Scientist: Which surface of the target does the binder cover?

Colleague: One face of a long helix, mixing polar and hydrophobic side chains, along with a neighbouring strand and loops. The target is a general secretion pathway GspH domain-containing protein from Oceanospirillaceae. None of these binders has been made or tested, so structures and outcomes alike are computed.

Scientist: The target sequence is: MSLVVMGILFTGGYTALRNYTPNEDVRLMAHQLQSSLLMTRSEAVKRNEDVFMIPSTEGYTGGWAISSNENRSFEDCIDSSPEDDCLYVFQNDRPVKLSGLSGDVKYNRQGRIPLTTSDIEIVICDKDESSYVTKRTIQVSSNGFPKIISEGNCEP

The starting design, a helical minibinder of 68 residues, is: SDDEEIEPMVEVFEQVFPDFKEDNPEEMKKKLKKLKEFIKEKGGKNRRRRFQAFFEFIVQFLKENPDQ

A model of the two together, with the target as the first chain:
């Protein structure tokens, strides 16, 4: 058993939101979204088929599902969807806002995003859009690699 | 088969956090072993719980590495 596992289990609440600043929440969400996009890409390549990241009804702010079936909703995957095509699910419980994209992200079997749209951008800020919080933007081009851009502040 | 399901998460972690890499190969093996063991112990055999465990590891890593 690793020290990381023991530390997390023993402290119980240290990964809870109690001790997190808005900047920490935004930074964490940016890495969680980047990792999820890379997992979606990895699944598409591994399965040799299209794999989709599908936002909640509240948009990406509420979380997302990763599914090989484009017709699944996030809620299907949460509630009672078939295990085989709802591969992963992330429900967001942090006080952050994700904006700029309302639709699915599709990765094809080459790990690319179809060229029918411009680059995908998802902006991550704290829920109150505080001027002291560093804005994080996830930008994904057709090659499928998500970049984190840490420029500007969350104020309007 | 457990390792095959976890290896993509390890590879993604290395892509997301390039500063995770150690110059000393033995220290790098230890770090990777800790990550894999954390996912296995928290997630068991359930794919979705392994994904959740992967995210919990990211949370702890970022707390310990505030410059990331």

Every mutation is in the binder, and each mutant is built on and compared with the best design so far, the incumbent. With isoleucine in place of Val16, arginine in place of Glu37 and glutamine in place of Glu56, does binding stay the same?

Colleague: Yes, it is predicted to stay about the same, so the incumbent remains. The larger Ile16 still touches target Gln34 and Ser35 but trades His31 for Leu38, plausibly an even exchange. Binder positions 37 and 56 make no lasting contact before or after.

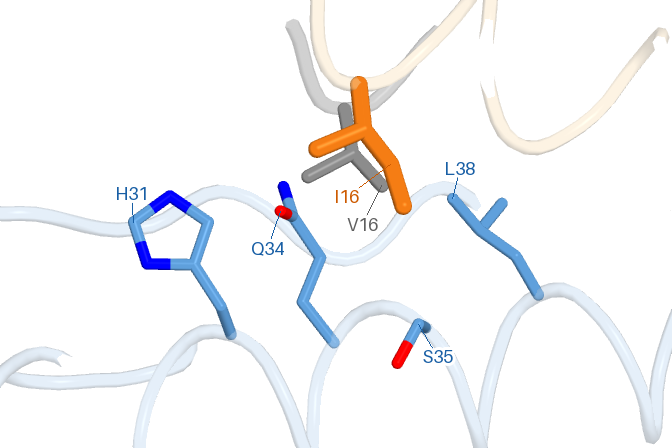
Isoleucine (orange) in place of Val16 (gray), with target His31, Gln34, Ser35 and Leu38 in blue. Throughout, dashed lines are the polar contacts of just the one model drawn; a bond that most other predictions lack is treated as absent in the text.

Scientist: What is the expected effect of tyrosine in place of Arg48?

Colleague: Much weaker binding is expected. Binder Arg48 hydrogen-bonds to the backbone of target Cys77 and Cys86 and rests against Val89. Disturbing that anchor may be the cause, but the mutant cannot be placed reliably, so its contacts are unknown.

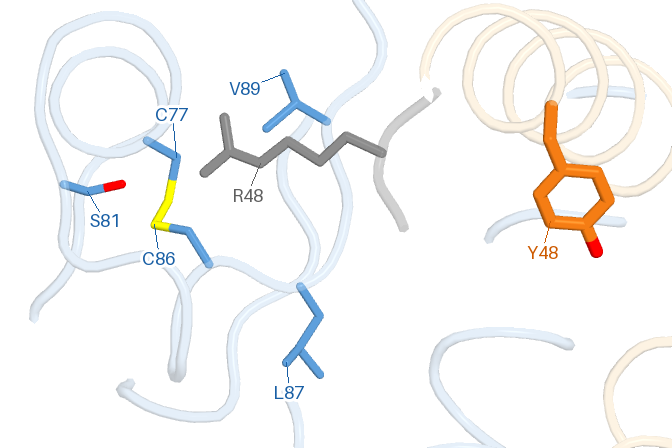
Tyrosine in place of Arg48, overlaid on the incumbent's pose, with target Cys77, Cys86 and Val89.

Scientist: Does the mutant with leucine in place of Val12 lose or gain affinity?

Colleague: It loses a great deal of predicted affinity. Val12, in the binder's first helix, nestles among target Ser35, Leu38 and Met39. Leucine reaches only Leu38, and binder Met9 and Val16 lose contacts too. The longer side chain probably props the helices apart.

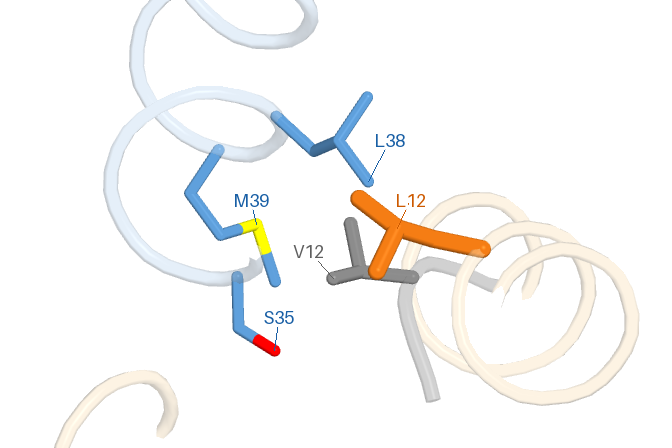
Leucine in place of Val12, with target Ser35, Leu38 and Met39.

Scientist: Is a mutant with both leucine in place of Val12 and valine in place of Arg47 a weaker or stronger partner?

Colleague: Far weaker in the prediction, with no dependable placement. Valine removes a positive charge near the target's own Arg47, but binder Arg47 also lies against target Leu87 and Tyr88. Leu12 alone may account for the loss.

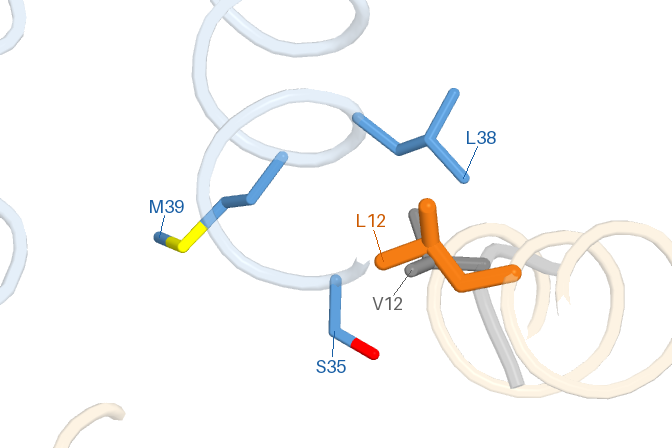
Leucine in place of Val12 in the double mutant, with target Ser35, Leu38 and Met39.

Scientist: Does tryptophan in place of Phe55 help or hurt?

Colleague: It hurts predicted binding. Phe55, in the binder's fourth helix, touches target Gln32 and Phe90. Tryptophan keeps Gln32 but leaves Phe90 for Leu28 and His31. The binder shifts, and its Arg48 loses the hydrogen bond to target Cys86, suggesting that the ring is too bulky.

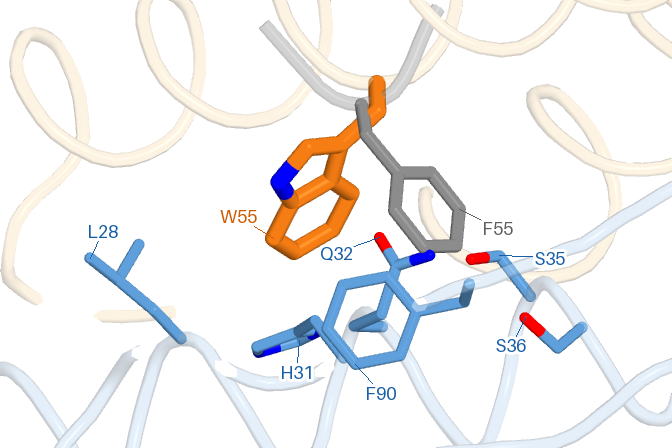
Tryptophan in place of Phe55, with target Leu28, His31, Gln32 and Phe90.

Scientist: If tyrosine in place of Phe51 is the only difference, does binding remain the same?

Colleague: Yes, about the same as modelled, and it is not kept. The ring stays against target Met39 and Tyr88, gaining a hydrogen bond to Glu43 while losing Val89. The new bond may merely offset lost packing.

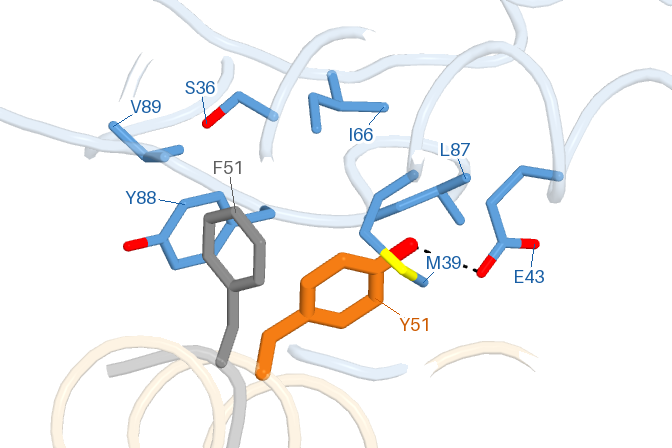
Tyrosine in place of Phe51, with target Met39, Glu43, Tyr88 and Val89.

Scientist: What should I expect from phenylalanine in place of Val12 with asparagine in place of Phe38?

Colleague: A large drop in predicted binding, with no trustworthy pose. An aromatic ring probably overfills valine's place against the target helix. Binder Phe38 has no steady contact with the target, but a polar replacement could also unsettle the binder's fold.

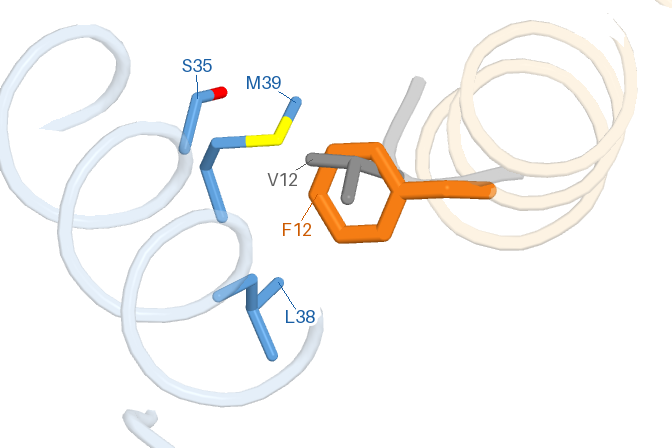
Phenylalanine in place of Val12, with target Ser35, Leu38 and Met39.

Scientist: Is affinity lost or gained with isoleucine in place of Met9?

Colleague: Predicted affinity rises, and this mutant becomes the incumbent. Methionine touches target Met39 and Tyr88, isoleucine only Met39, while binder Gln15 now reaches target Leu38. A less flexible side chain may seat the helix better, though the contacts do not clearly explain the gain.

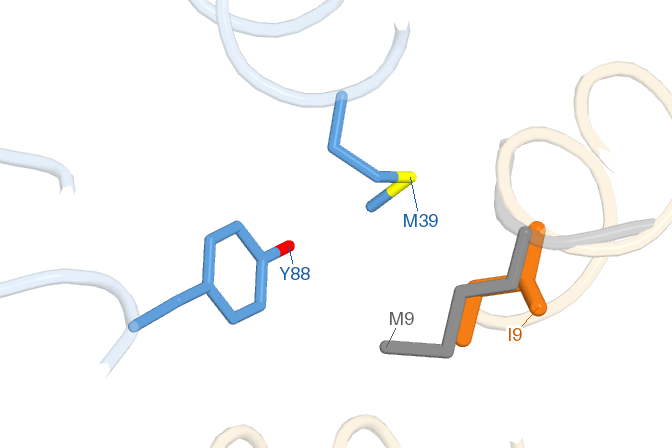
Isoleucine in place of Met9, with target Met39 and Tyr88.

Scientist: With glutamine in place of Pro8 and phenylalanine in place of Ile9, is the binder a weaker or stronger partner?

Colleague: Stronger, as computed, and both mutations carry forward. Proline only grazes target Met39 and Ser42. Glutamine lies against both and hydrogen-bonds to target Ser42, Glu43 and Lys46, a polar patch suited to an amide that both donates and accepts. Phe9 keeps the contact with target Met39. The new bonds are a plausible cause, but neither mutation is isolated.

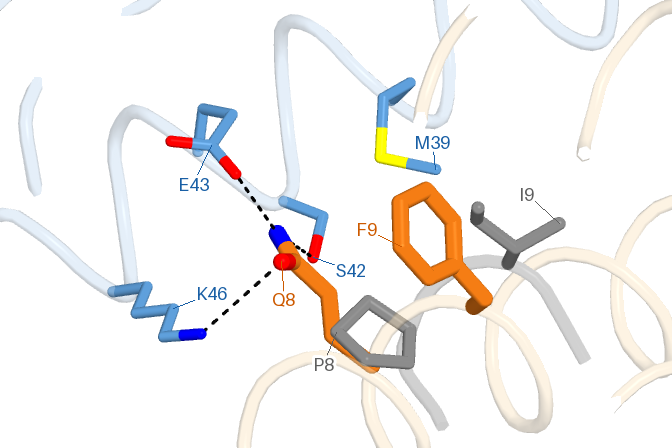
Glutamine in place of Pro8 and phenylalanine in place of Ile9, with target Met39, Ser42, Glu43 and Lys46.

Scientist: Does tyrosine in place of Phe17, with aspartate in place of Pro66, help or hurt?

Colleague: It is predicted to hurt badly. Both sit in binder loops. Tyr17 adds a hydrogen bond to the existing contact with target His31. Asp66 forms a salt bridge with target Arg27, which proline only brushes, but also approaches the target's negative Glu24. The pose shifts, so repulsion or lost loop rigidity may outweigh the new bonds.

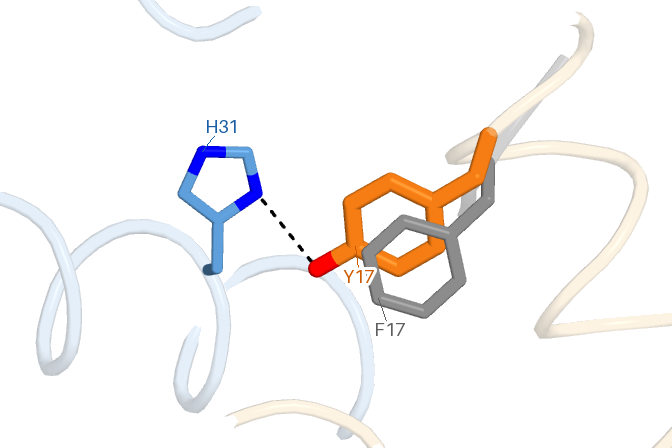
Tyrosine in place of Phe17, with target His31.

Scientist: Is binding unchanged with aspartate in place of Glu4, serine in place of Gln8 and asparagine in place of Gln68?

Colleague: No, it is predicted to decrease. Ser8 bonds to target Lys46 but loses Met39, Ser42 and Glu43. Position 4 still skims target Lys46, and Asn68 gains a backbone hydrogen bond to target Arg27. The binder shifts and its Phe51 loses packing. Serine may be too short, although the other mutations could contribute.

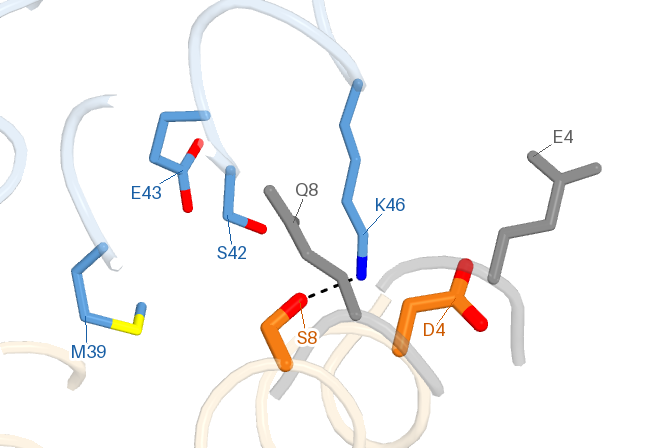
Serine in place of Gln8 and aspartate in place of Glu4, with target Met39, Ser42, Glu43 and Lys46.

Scientist: What is the expected effect of glutamate in place of Lys31, glutamine in place of Phe55 and lysine in place of Glu64?

Colleague: Binding is expected to improve, and all three enter the incumbent. Phe55, by now resting on target Ser35, Ser36 and Tyr88, gives way to a glutamine that hydrogen-bonds to target Gln32 and Ser35 and touches Phe90. That suggests a better match for this polar stretch. Binder positions 31 and 64 stay off the interface, though indirect effects are possible.

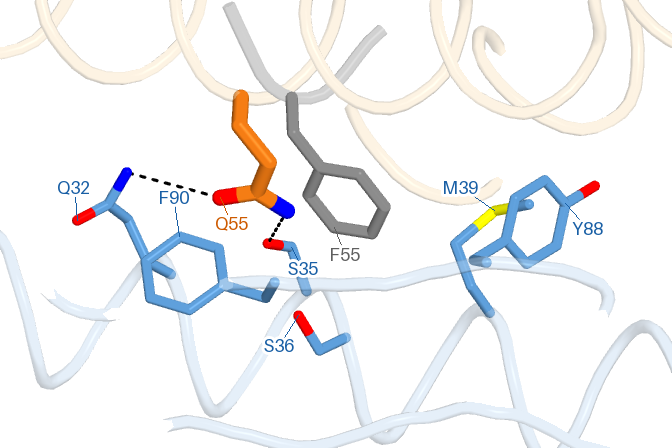
Glutamine in place of Phe55, with target Gln32, Ser35, Ser36, Tyr88 and Phe90.

Scientist: Does affinity fall or rise with phenylalanine in place of Val12, methionine in place of Gln15 and tyrosine in place of Lys63?

Colleague: Modelled affinity falls sharply. Phe12 keeps target Leu38 but leaves Ser35 and Met39 for Ser42, while binder Gln8 loses packing and its bond to target Glu43. Met15 adds target Phe145, and Tyr63 hardly reaches target Tyr20, where lysine rests. Crowding at position 12 is again a likely cause.

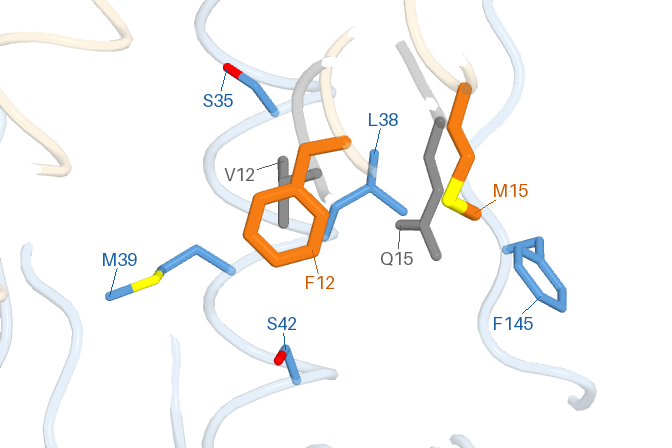
Phenylalanine in place of Val12 and methionine in place of Gln15, with target Ser35, Leu38, Met39, Ser42 and Phe145.

Scientist: Does methionine in place of Phe54 make a weaker or stronger partner?

Colleague: Apparently neither, in the prediction, so Phe54 stays. Phenylalanine touches target Ser35, whereas methionine touches target Met39. One hydrophobic side chain seems able to stand in for the other.

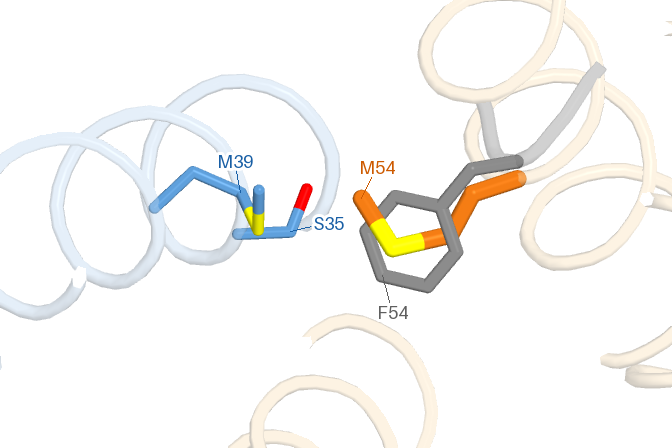
Methionine in place of Phe54, with target Ser35 and Met39.

Scientist: Do tyrosine in place of Arg48, threonine in place of Gln55 and glutamine in place of Leu62 help or hurt?

Colleague: Neither, as computed, and the incumbent stands. Tyr48 keeps the bond to the backbone of target Cys77 and spreads over Pro82 and Cys86 through Val89. Thr55 retains target Gln32 and Phe90 but loses Ser35. Gln62 hydrogen-bonds to target His31 and gives up the backbone bond to Arg27. Tyrosine, so damaging alone, is tolerated in this setting, and the contacts do not reveal why.

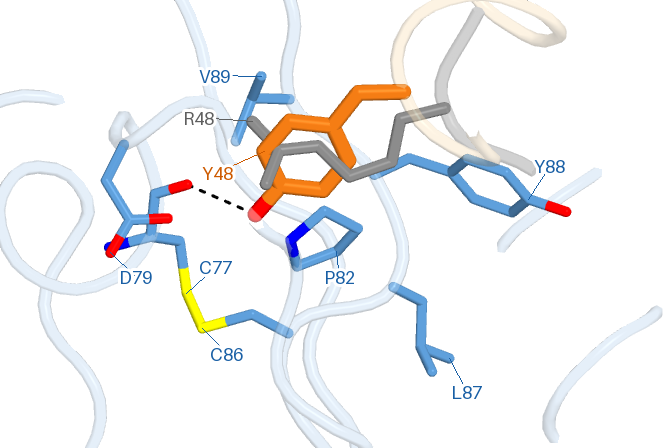
Tyrosine in place of Arg48, with target Cys77, Pro82 and Cys86 through Val89.

Scientist: With asparagine in place of Arg47 and phenylalanine in place of Val59, does binding hold steady?

Colleague: No, predicted binding decreases. Asn47 avoids the like charge of target Arg47 but loses Leu87 and Tyr88. Phe59 keeps target Leu28 and trades Gln32 for Tyr20, while binder Gln55 leaves target Phe90. Either lost packing or added bulk could be responsible.

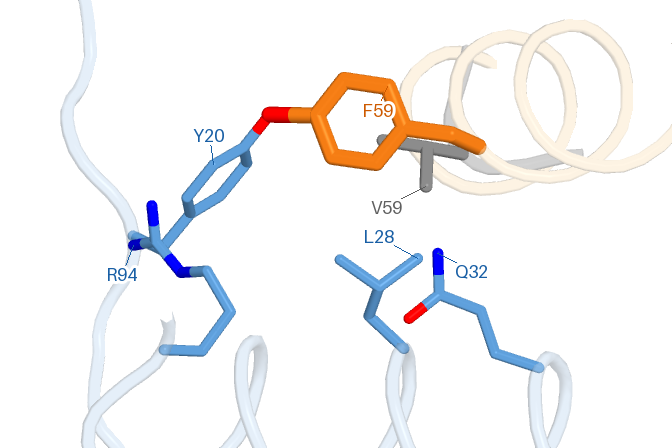
Phenylalanine in place of Val59, with target Tyr20, Leu28, Gln32 and Arg94.

Scientist: What effect is expected from tryptophan in place of Phe9, valine in place of Leu62 and arginine in place of Gln68?

Colleague: They are expected to diminish binding. Trp9 touches target Glu43 as well as Met39, Val62 keeps leucine's partners, and Arg68 gains a backbone bond to target Arg136. However, binder Gln8, Val12 and Arg47 each lose packing. Tryptophan may crowd its neighbours, but no single mutation can be blamed.

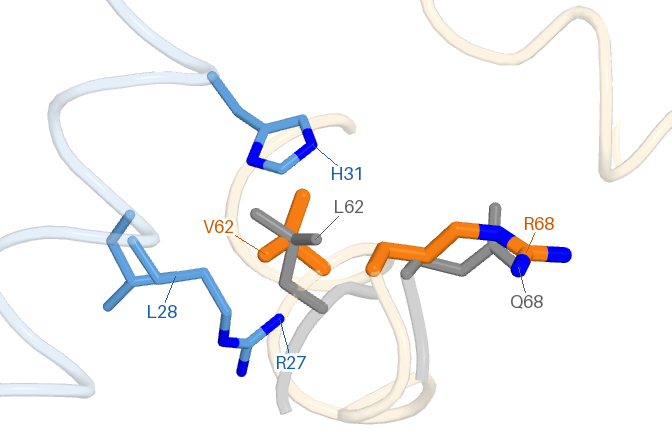
Valine in place of Leu62 and arginine in place of Gln68, with target Arg27, Leu28 and His31.

Scientist: Does the mutant with glutamate in place of Gln8 and lysine in place of Phe9 lose or gain affinity?

Colleague: It is predicted to lose heavily, and no reliable pose emerges. Judging from the incumbent, Glu8 would face the like charge of target Glu43, where glutamine hydrogen-bonds, and Lys9 would bring a charge to the target's hydrophobic Met39.

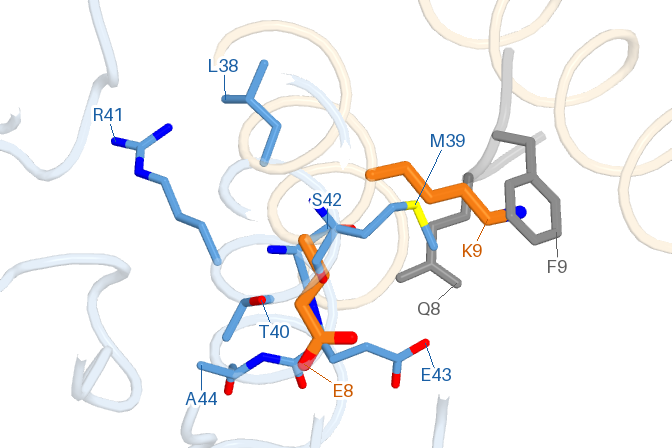
Glutamate in place of Gln8 and lysine in place of Phe9, overlaid on the incumbent's pose, with target Met39, Ser42 and Glu43.

Scientist: Which design is best overall?

Colleague: The incumbent carrying Gln8, Phe9, Glu31, Gln55 and Lys64. It is predicted to bind far better than the starting design, with a confidently modelled interface.

Its sequence is: SDDEEIEQFVEVFEQVFPDFKEDNPEEMKKELKKLKEFIKEKGGKNRRRRFQAFQEFIVQFLKKNPDQ

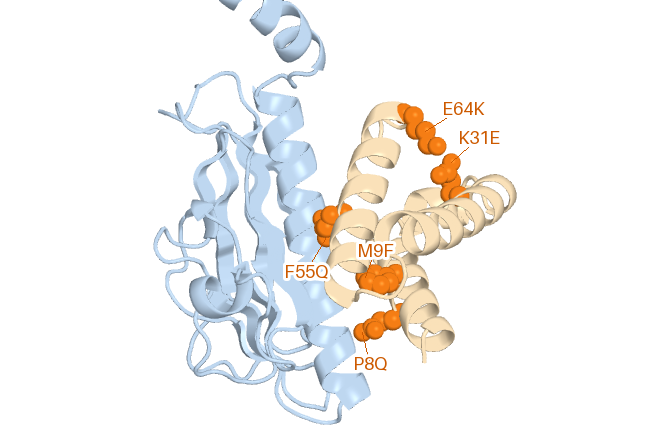
The whole final complex, with the target pale blue, the binder pale orange and side chains that differ from the start as orange spheres.

Scientist: So what does this target want from a binder?

Colleague: The predictions favor an interface carried by the binder's first and fourth helices. On the first, they favor glutamine at 8 to reach target Ser42 and Glu43, a hydrophobic residue such as phenylalanine at 9 against target Met39, and a small valine at 12.

On the fourth, they favor an aromatic ring at 51 over target Met39 and Tyr88, phenylalanine or methionine at 54, and a polar residue at 55 beside target Gln32 and Ser35. Binder Arg47 and Arg48 hold the target's strand and Cys77 backbone, while binder Val59 and Leu62 cover target Leu28. Several of these preferences rest on combined mutations.

They disfavor extra bulk at 12, tryptophan at 55, charges at 8 and 9 together, and new polar bonds that come at the cost of the existing fit.